The target was the chloroplastic ATP-dependent Clp protease proteolytic subunit 4 of Arabidopsis thaliana.

Target sequence: SQTQESAIRGAESDVMGLLLRERIVFLGSSIDDFVADAIMSQLLLLDAKDPKKDIKLFINSPGGSLSATMAIYDVVQLVRADVSTIALGIAASTASIILGAGTKGKRFAMPNTRIMIHQPLGGASGQAIDVEIQAKEVMHNKNNVTSIIAGCTSRSFEQVLKDIDRDRYMSPIEAVEYGLIDGVIDGDSIIPLEPVPDRVKPRVNYEEISKDPMKFLTPEIPDDEIY

Starting binder sequence: MANFDSFEDIESFIKRYLKRFGDDDSSVREILEKLLEIVEEVLEDDDDDDDDDERRDFLFQIMKVLAIYLLFKLFERKKH

The two are predicted to dock like this:
Amino acid sequence: SQTQESAIRGAESDVMGLLLRERIVFLGSSIDDFVADAIMSQLLLLDAKDPKKDIKLFINSPGGSLSATMAIYDVVQLVRADVSTIALGIAASTASIILGAGTKGKRFAMPNTRIMIHQPLGGASGQAIDVEIQAKEVMHNKNNVTSIIAGCTSRSFEQVLKDIDRDRYMSPIEAVEYGLIDGVIDGDSIIPLEPVPDRVKPRVNYEEISKDPMKFLTPEIPDDEIY
Amino acid sequence: MANFDSFEDIESFIKRYLKRFGDDDSSVREILEKLLEIVEEVLEDDDDDDDDDERRDFLFQIMKVLAIYLLFKLFERKKH
């Protein structure tokens, strides 16, 4: 067990070193203070090493603590290097805030990513005074999240407030249309970043491509995308 | 889907990458070969120790991002 644990720790270190060599930071879990500290430290380290080269922040996260998320958000905004965000698997709840916080023009998602925006989760219970205090904090958080999403998407505060009232799942193409990200990565191209007409929602069959990424990297659009 | 839902999915992808492109960068090759050995040991270990599940999950996530990193490097190669 200790020998196996040591080998796993060695592999983790080797992979982390390779990721950092390539200026890649991975947010691959739910967001808590420990994860946020690690992400912030890596962003700050890469920025200090070279503030002119892009940092790539990959996101596969269901979200988590709003305060931890806001700490990451602040560092993403603080660093001098552009931060390209790339979502895969899931970018939900507070993680979608981090996804949208990337440098405009450099925010992407893999084709089968699930993206979800919603108001901050919160409940209030207990004595009446405790409920009132908790409700004010929930409203503050809702307004703050709404403002950030409005800035990321270039949509009005009022529109975004309405949009996050309930959970809103989006395909990557829908997220481009909403302004949360700038493109979708596929085998031959990145979907353009320009606002698309209301009627641009092409059907892309990701099922066969998703099972074999090497098929996704062959020279042509895979046949199963056409069908 | 290219979800990389299991160690087996990632292992298969990395093996195919090494077969086609493993000679392009010797430092990446060495890391991938080490990771394949560890993945094979993890897959053969029937130890149901709950403490190891968190480390397996973390290793899985890192290897998933590594697989996506390799995908992007292949994509960049094709664009040039």

All structures, and all judgments of whether a change strengthened, weakened or preserved binding, were computed rather than measured.

The first design carried the substitution F72M in binder helix 3, where Phe72 had no steady contact with the target. Compared with the starting binder, F72M produced much tighter predicted binding. The binder shifted, Met72 packed against target Ile86 and Ile185, and binder Lys64 reached target Leu88. A flexible, unbranched side chain probably fitted this hydrophobic surface more easily than a rigid ring. This design became the parent, the best design so far and the basis for further substitutions.

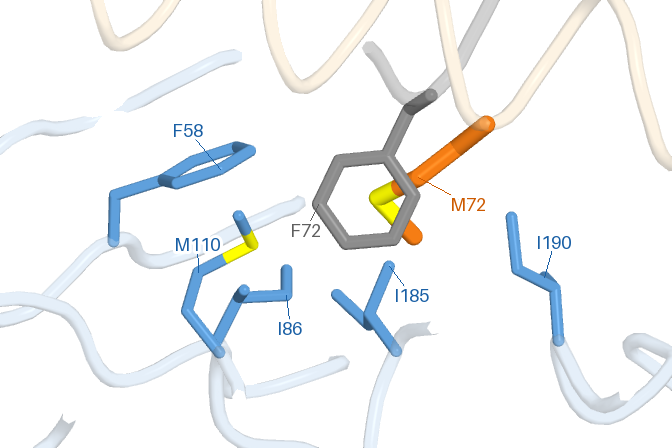
F72M near target Ile86 and Ile185, with the old side chain in gray, the new one in orange and target residues in blue. Dashes in these pictures mark polar contacts in a single prediction; the text follows the consensus of the predictions, so the two can differ.

M1G removed the side chain of the binder's N-terminal methionine, a loop residue with no lasting target contact. In complex with the target, this variant was predicted to be affinity-neutral. The pose moved, but Gly1 was equally unengaged, suggesting that there had been little to lose. The parent was retained.

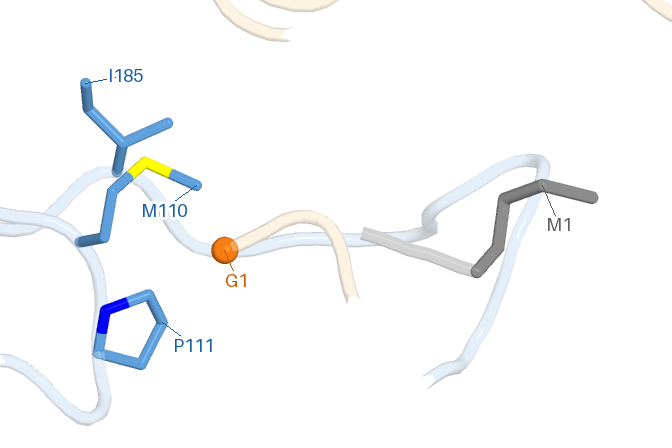
M1G near target Met110, Pro111 and Ile185, with the old binder laid onto the new pose.

I62L altered a helix 3 residue that lay against target Glu12, Val15, Met16, Leu19 and Phe26. As a result of I62L, predicted affinity was neither gained nor lost. Leu62 kept all these partners except Glu12, while the binder shifted and its Lys34 lost a salt bridge to target Asp14. The largely nonpolar patch apparently accepted either isomer, and the parent kept Ile62.

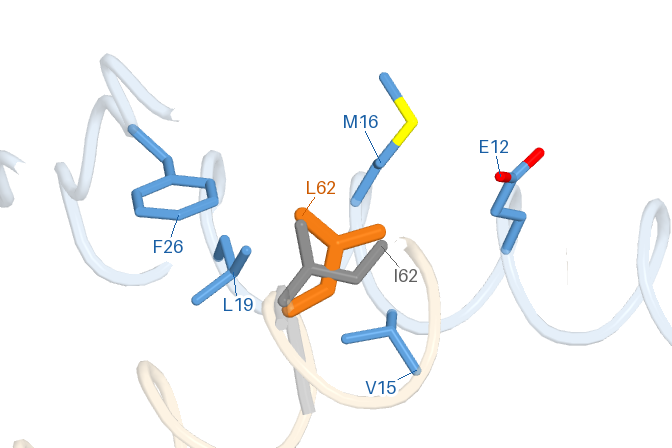
I62L among target Glu12, Val15, Met16, Leu19 and Phe26.

L66W enlarged a helix 3 side chain that touched target Leu18 and Leu19. Binding computed for L66W was essentially unaltered. Trp66 preserved both contacts and extended to target Glu22 and Ile24, while binder Met63 lost touch with target Val15. There seemed to be room for the indole, but the added contacts brought no net benefit, and it was not carried forward.

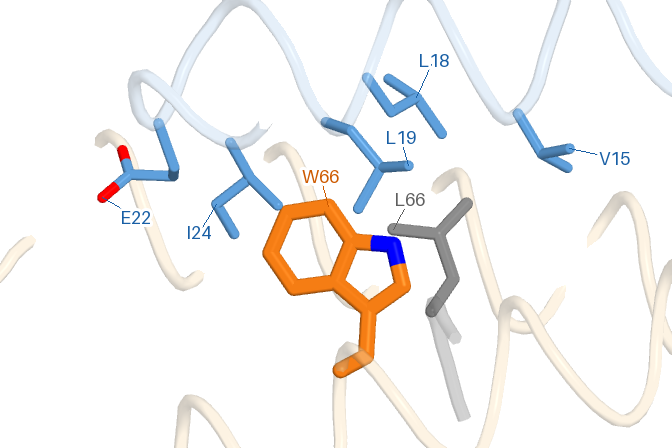
L66W beside target Leu18, Leu19, Glu22 and Ile24.

M72Y replaced the binder methionine that rested on target Ile86 and Ile185. Relative to the parent, it produced looser predicted binding. Tyr72 touched only Ile185, and in the shifted pose the binder lost both the Lys34 salt bridge to target Asp14 and the Lys64 contact with target Leu88. Neither phenylalanine nor tyrosine had engaged Ile86, suggesting that the site suited a pliable chain better than an aromatic ring. Met72 was kept.

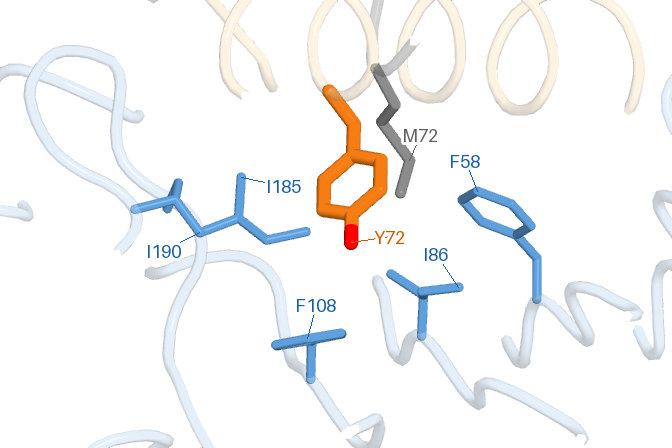
M72Y near target Ile86, Phe108 and Ile185.

F75I lay farther along helix 3, where Phe75 contacted target Gly187 and Ile190. In the modelled complex, this substitution was affinity-enhancing. Ile75 retained only the Ile190 contact, but binder Ile68 now reached target Leu88, and binder Met72 reached target Phe108. The smaller side chain may have let the helix settle more closely, although the same two contacts had appeared with L66W without benefit and so were not a full explanation. This design, carrying F72M and F75I, became the parent.

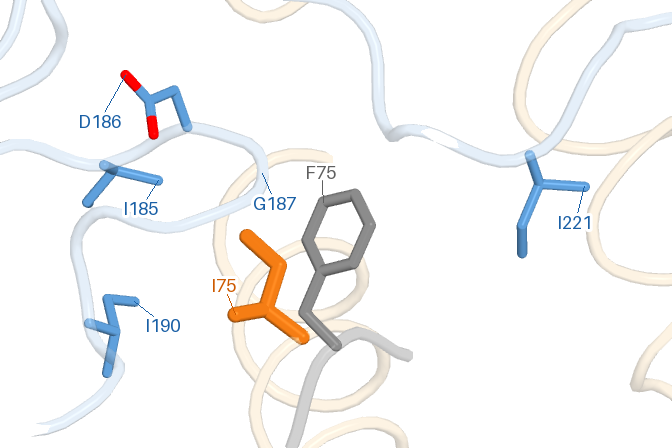
F75I near target Ile185, Gly187 and Ile190.

L71Q put a polar amide in place of a helix 3 leucine that only grazed target Ile185. As a result of L71Q, predicted affinity was lost. Gln71 formed a hydrogen bond to the backbone of target Ile191 and lay against target Leu193. The binder also moved, separating its Ile31 from target Glu22 and its Leu59 from target Ala11. The new hydrogen bond may not have repaid the lost packing and the cost of desolvating an amide. The parent was unchanged.

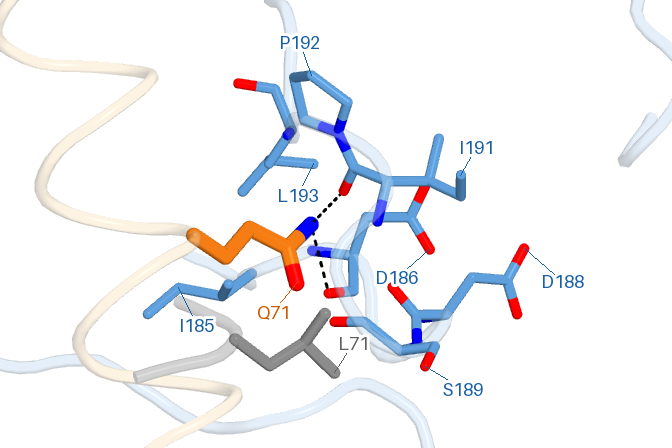
L71Q near target Ile185, Ile191 and Leu193, with the old binder laid onto the new pose.

I62L was then tested in the parent containing Ile75, where binder Ile62 still touched target Glu12, Val15, Met16, Leu19 and Phe26. The computation indicated unaltered binding. Leu62 again kept every partner but Glu12, this time without moving the binder. The agreement between the two backgrounds suggested that hydrophobic character mattered more here than the position of the branch. Ile62 was retained.

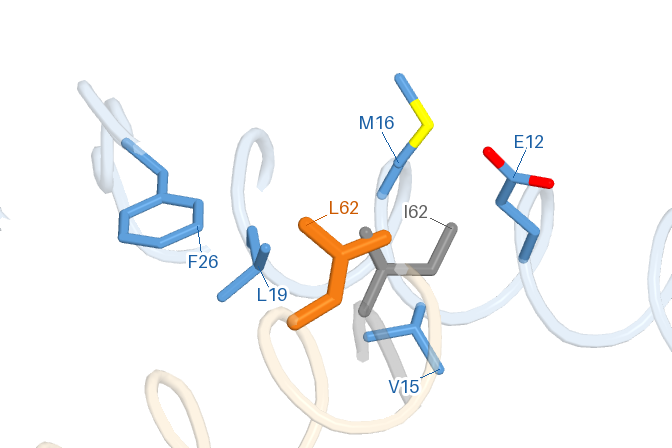
I62L in the Ile75 background, with target Glu12, Val15, Met16, Leu19 and Phe26.

V65W introduced tryptophan in helix 3, where Val65 sat against target Phe26 and Phe58. Compared with the parent, V65W produced far looser predicted binding. Trp65 kept Phe26 but lost Phe58, lying instead against target Glu12, Met16 and Leu19. The displaced binder lost the salt bridge from its Arg55 to target Glu12 and the hydrogen bond from its Gln61 to target Asn60. The indole was probably too large for the space occupied by valine, and the design was set aside.

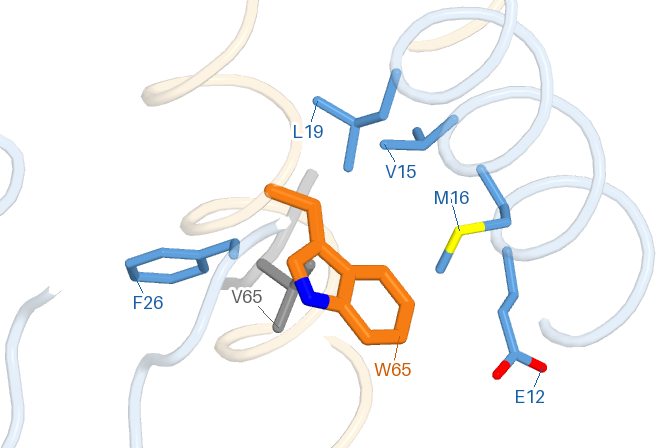
V65W among target Glu12, Met16, Leu19 and Phe26, with the old binder laid onto the new pose.

S27E added a negative charge in binder helix 2, where Ser27 made only marginal contact with target Arg21. The variant was predicted to be affinity-neutral. The pose shifted, and Glu27 formed neither a salt bridge with Arg21 nor any other persistent target contact. The position appeared to be peripheral, and the parent kept its serine.

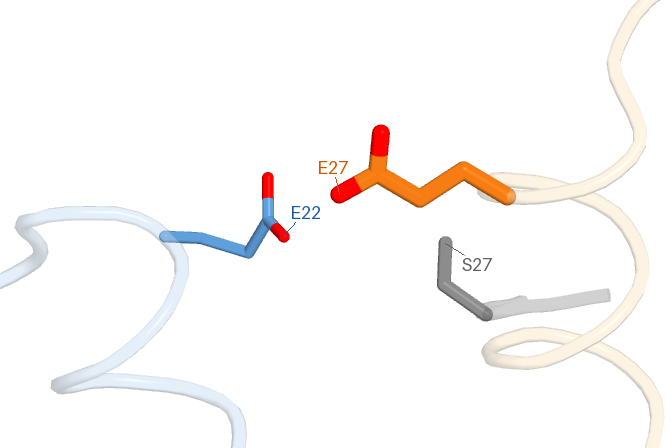
S27E near target Glu22.

L66F placed a phenyl ring at the binder position where leucine contacted target Leu18 and Leu19. Predicted affinity fell as a result. Phe66 touched the same two leucines, but the binder moved and its Tyr69 lost contact with target Phe58. Size alone was an unlikely cause, since the larger tryptophan had been tolerated in the earlier parent. Phenylalanine may have disturbed the fit without the extra reach that compensated in tryptophan. Leu66 was kept.

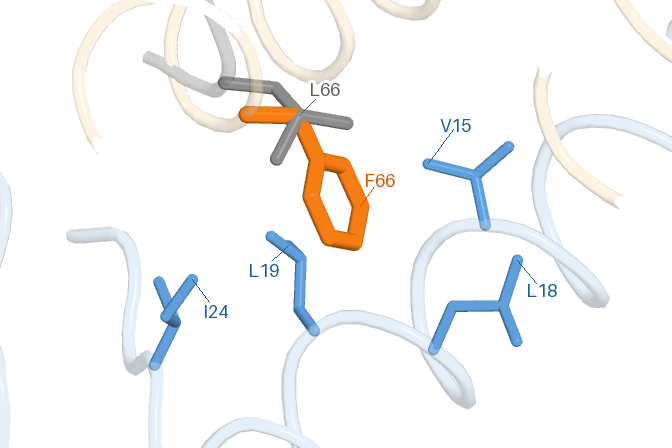
L66F beside target Val15, Leu18, Leu19 and Ile24.

L35V shortened a helix 2 residue that brushed target Val15. Weaker binding to the target was computed for L35V. Val35 only skimmed target Leu18, and in the altered pose binder Lys34, Ile62 and Tyr69 lost contact with target Leu18, Leu19 and Phe58, respectively. The slight direct contacts did not explain the result. Valine, being smaller and less favorable in helices, may have changed how the binder's helices packed together. The parent was retained.

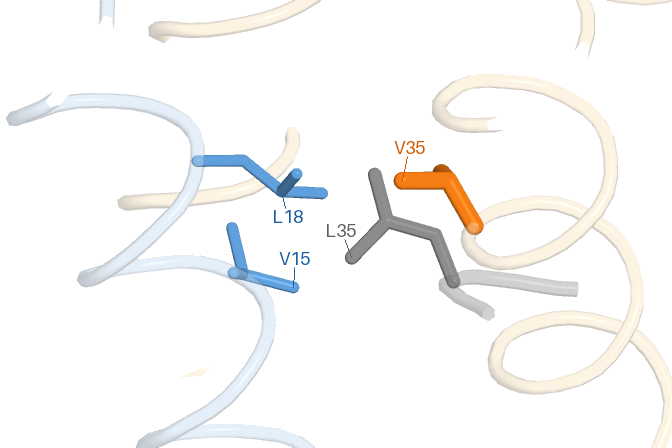
L35V near target Val15 and Leu18.

R55I removed a positive charge from helix 3, where Arg55 formed a salt bridge with target Glu12 and lay against the like-charged target Arg9. Against the parent, the substitution produced looser predicted binding. Ile55 packed on target Ile8 instead, and the binder shifted, its Ile31 leaving target Glu22 and its Lys34 leaving target Leu18. The salt bridge was probably worth more than the new hydrophobic contact and any relief from repulsion. Arg55 was kept.

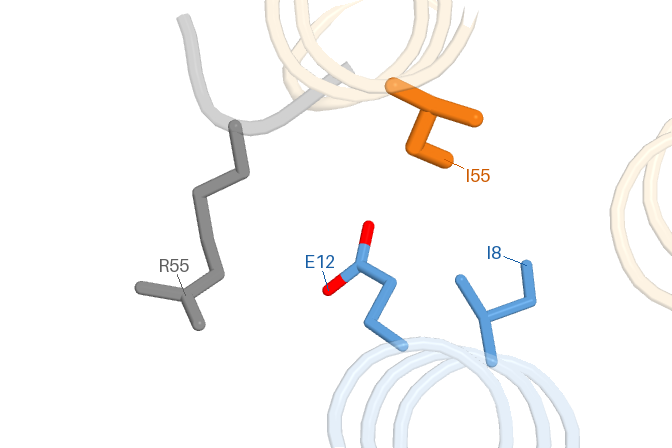
R55I near target Ile8 and Glu12, with the old binder laid onto the new pose.

K19R exchanged one basic residue for another in binder helix 1, where Lys19 rested against Ile226 near the target's C-terminus. In the modelled complex, the change was affinity-neutral. Arg19 had no stable target contact, which implied that the lysine contact had contributed little. The substitution was not adopted.

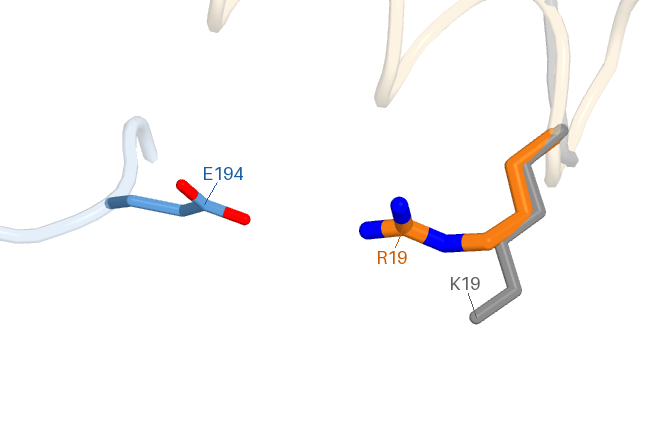
K19R with target Glu194, the old binder laid onto the new pose.

M1R placed a positive side chain at the binder's N-terminus, where Met1 still had no steady partner on the target. Predicted affinity was neither gained nor lost. Arg1 made only glancing contact with target Asn112 and Asp188. Together with the glycine result, this suggested that the terminus had little influence on the interface, and the parent was left unchanged.

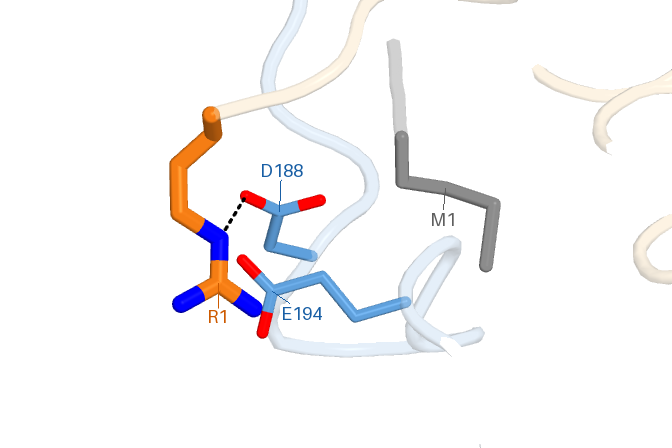
M1R with target Asp188 and Glu194, the old binder laid onto the new pose.

The best design overall carried F72M and F75I. It was predicted to bind much more tightly than the starting binder, and its interface was modelled with confidence.

Final binder sequence: MANFDSFEDIESFIKRYLKRFGDDDSSVREILEKLLEIVEEVLEDDDDDDDDDERRDFLFQIMKVLAIYLLMKLIERKKH

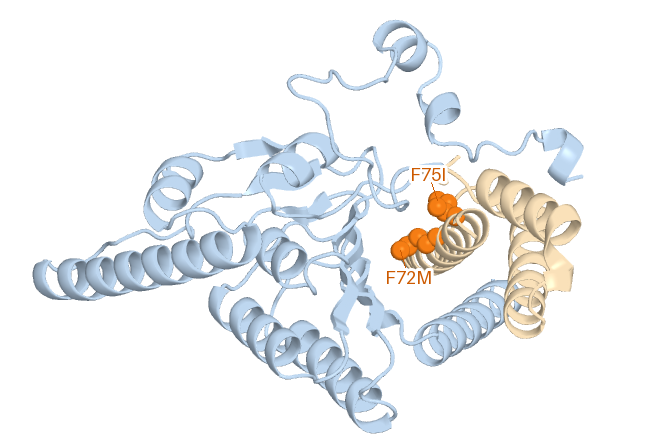
The whole final complex, with the target in pale blue, the binder in pale orange and the side chains that differ from the start as orange spheres.

The predictions favored a binder that laid helix 3 along the target's hydrophobic surface with mostly aliphatic side chains of moderate size. They preferred methionine at binder position 72, against target Ile86, Phe108 and Ile185, and isoleucine at 75, against target Ile190. Position 65 was best left small, as valine against target Phe26 and Phe58. Position 62 accepted isoleucine or leucine against target Val15, Met16, Leu19 and Phe26, and position 66 accepted leucine or tryptophan against target Leu18 and Leu19.

Around this core, the predictions favored keeping binder Arg55 paired with target Glu12, and leucine at binder positions 35 and 71 despite their slight direct contacts. The final model also paired binder Lys34 with target Asp14, binder Glu30 with target Arg21, binder Gln61 with target Asn60 and binder Tyr69 with target Glu22, although none of these was tested by substitution. Binder positions 1, 19 and 27 were indifferent to the changes tried.

The predictions disfavored tryptophan at binder position 65 most strongly, and also aromatic rings at 72, phenylalanine at 66 or 75, glutamine at 71, valine at 35 and isoleucine at 55. New local contacts were often not enough to improve predicted binding, particularly when they came with a shift that broke contacts elsewhere.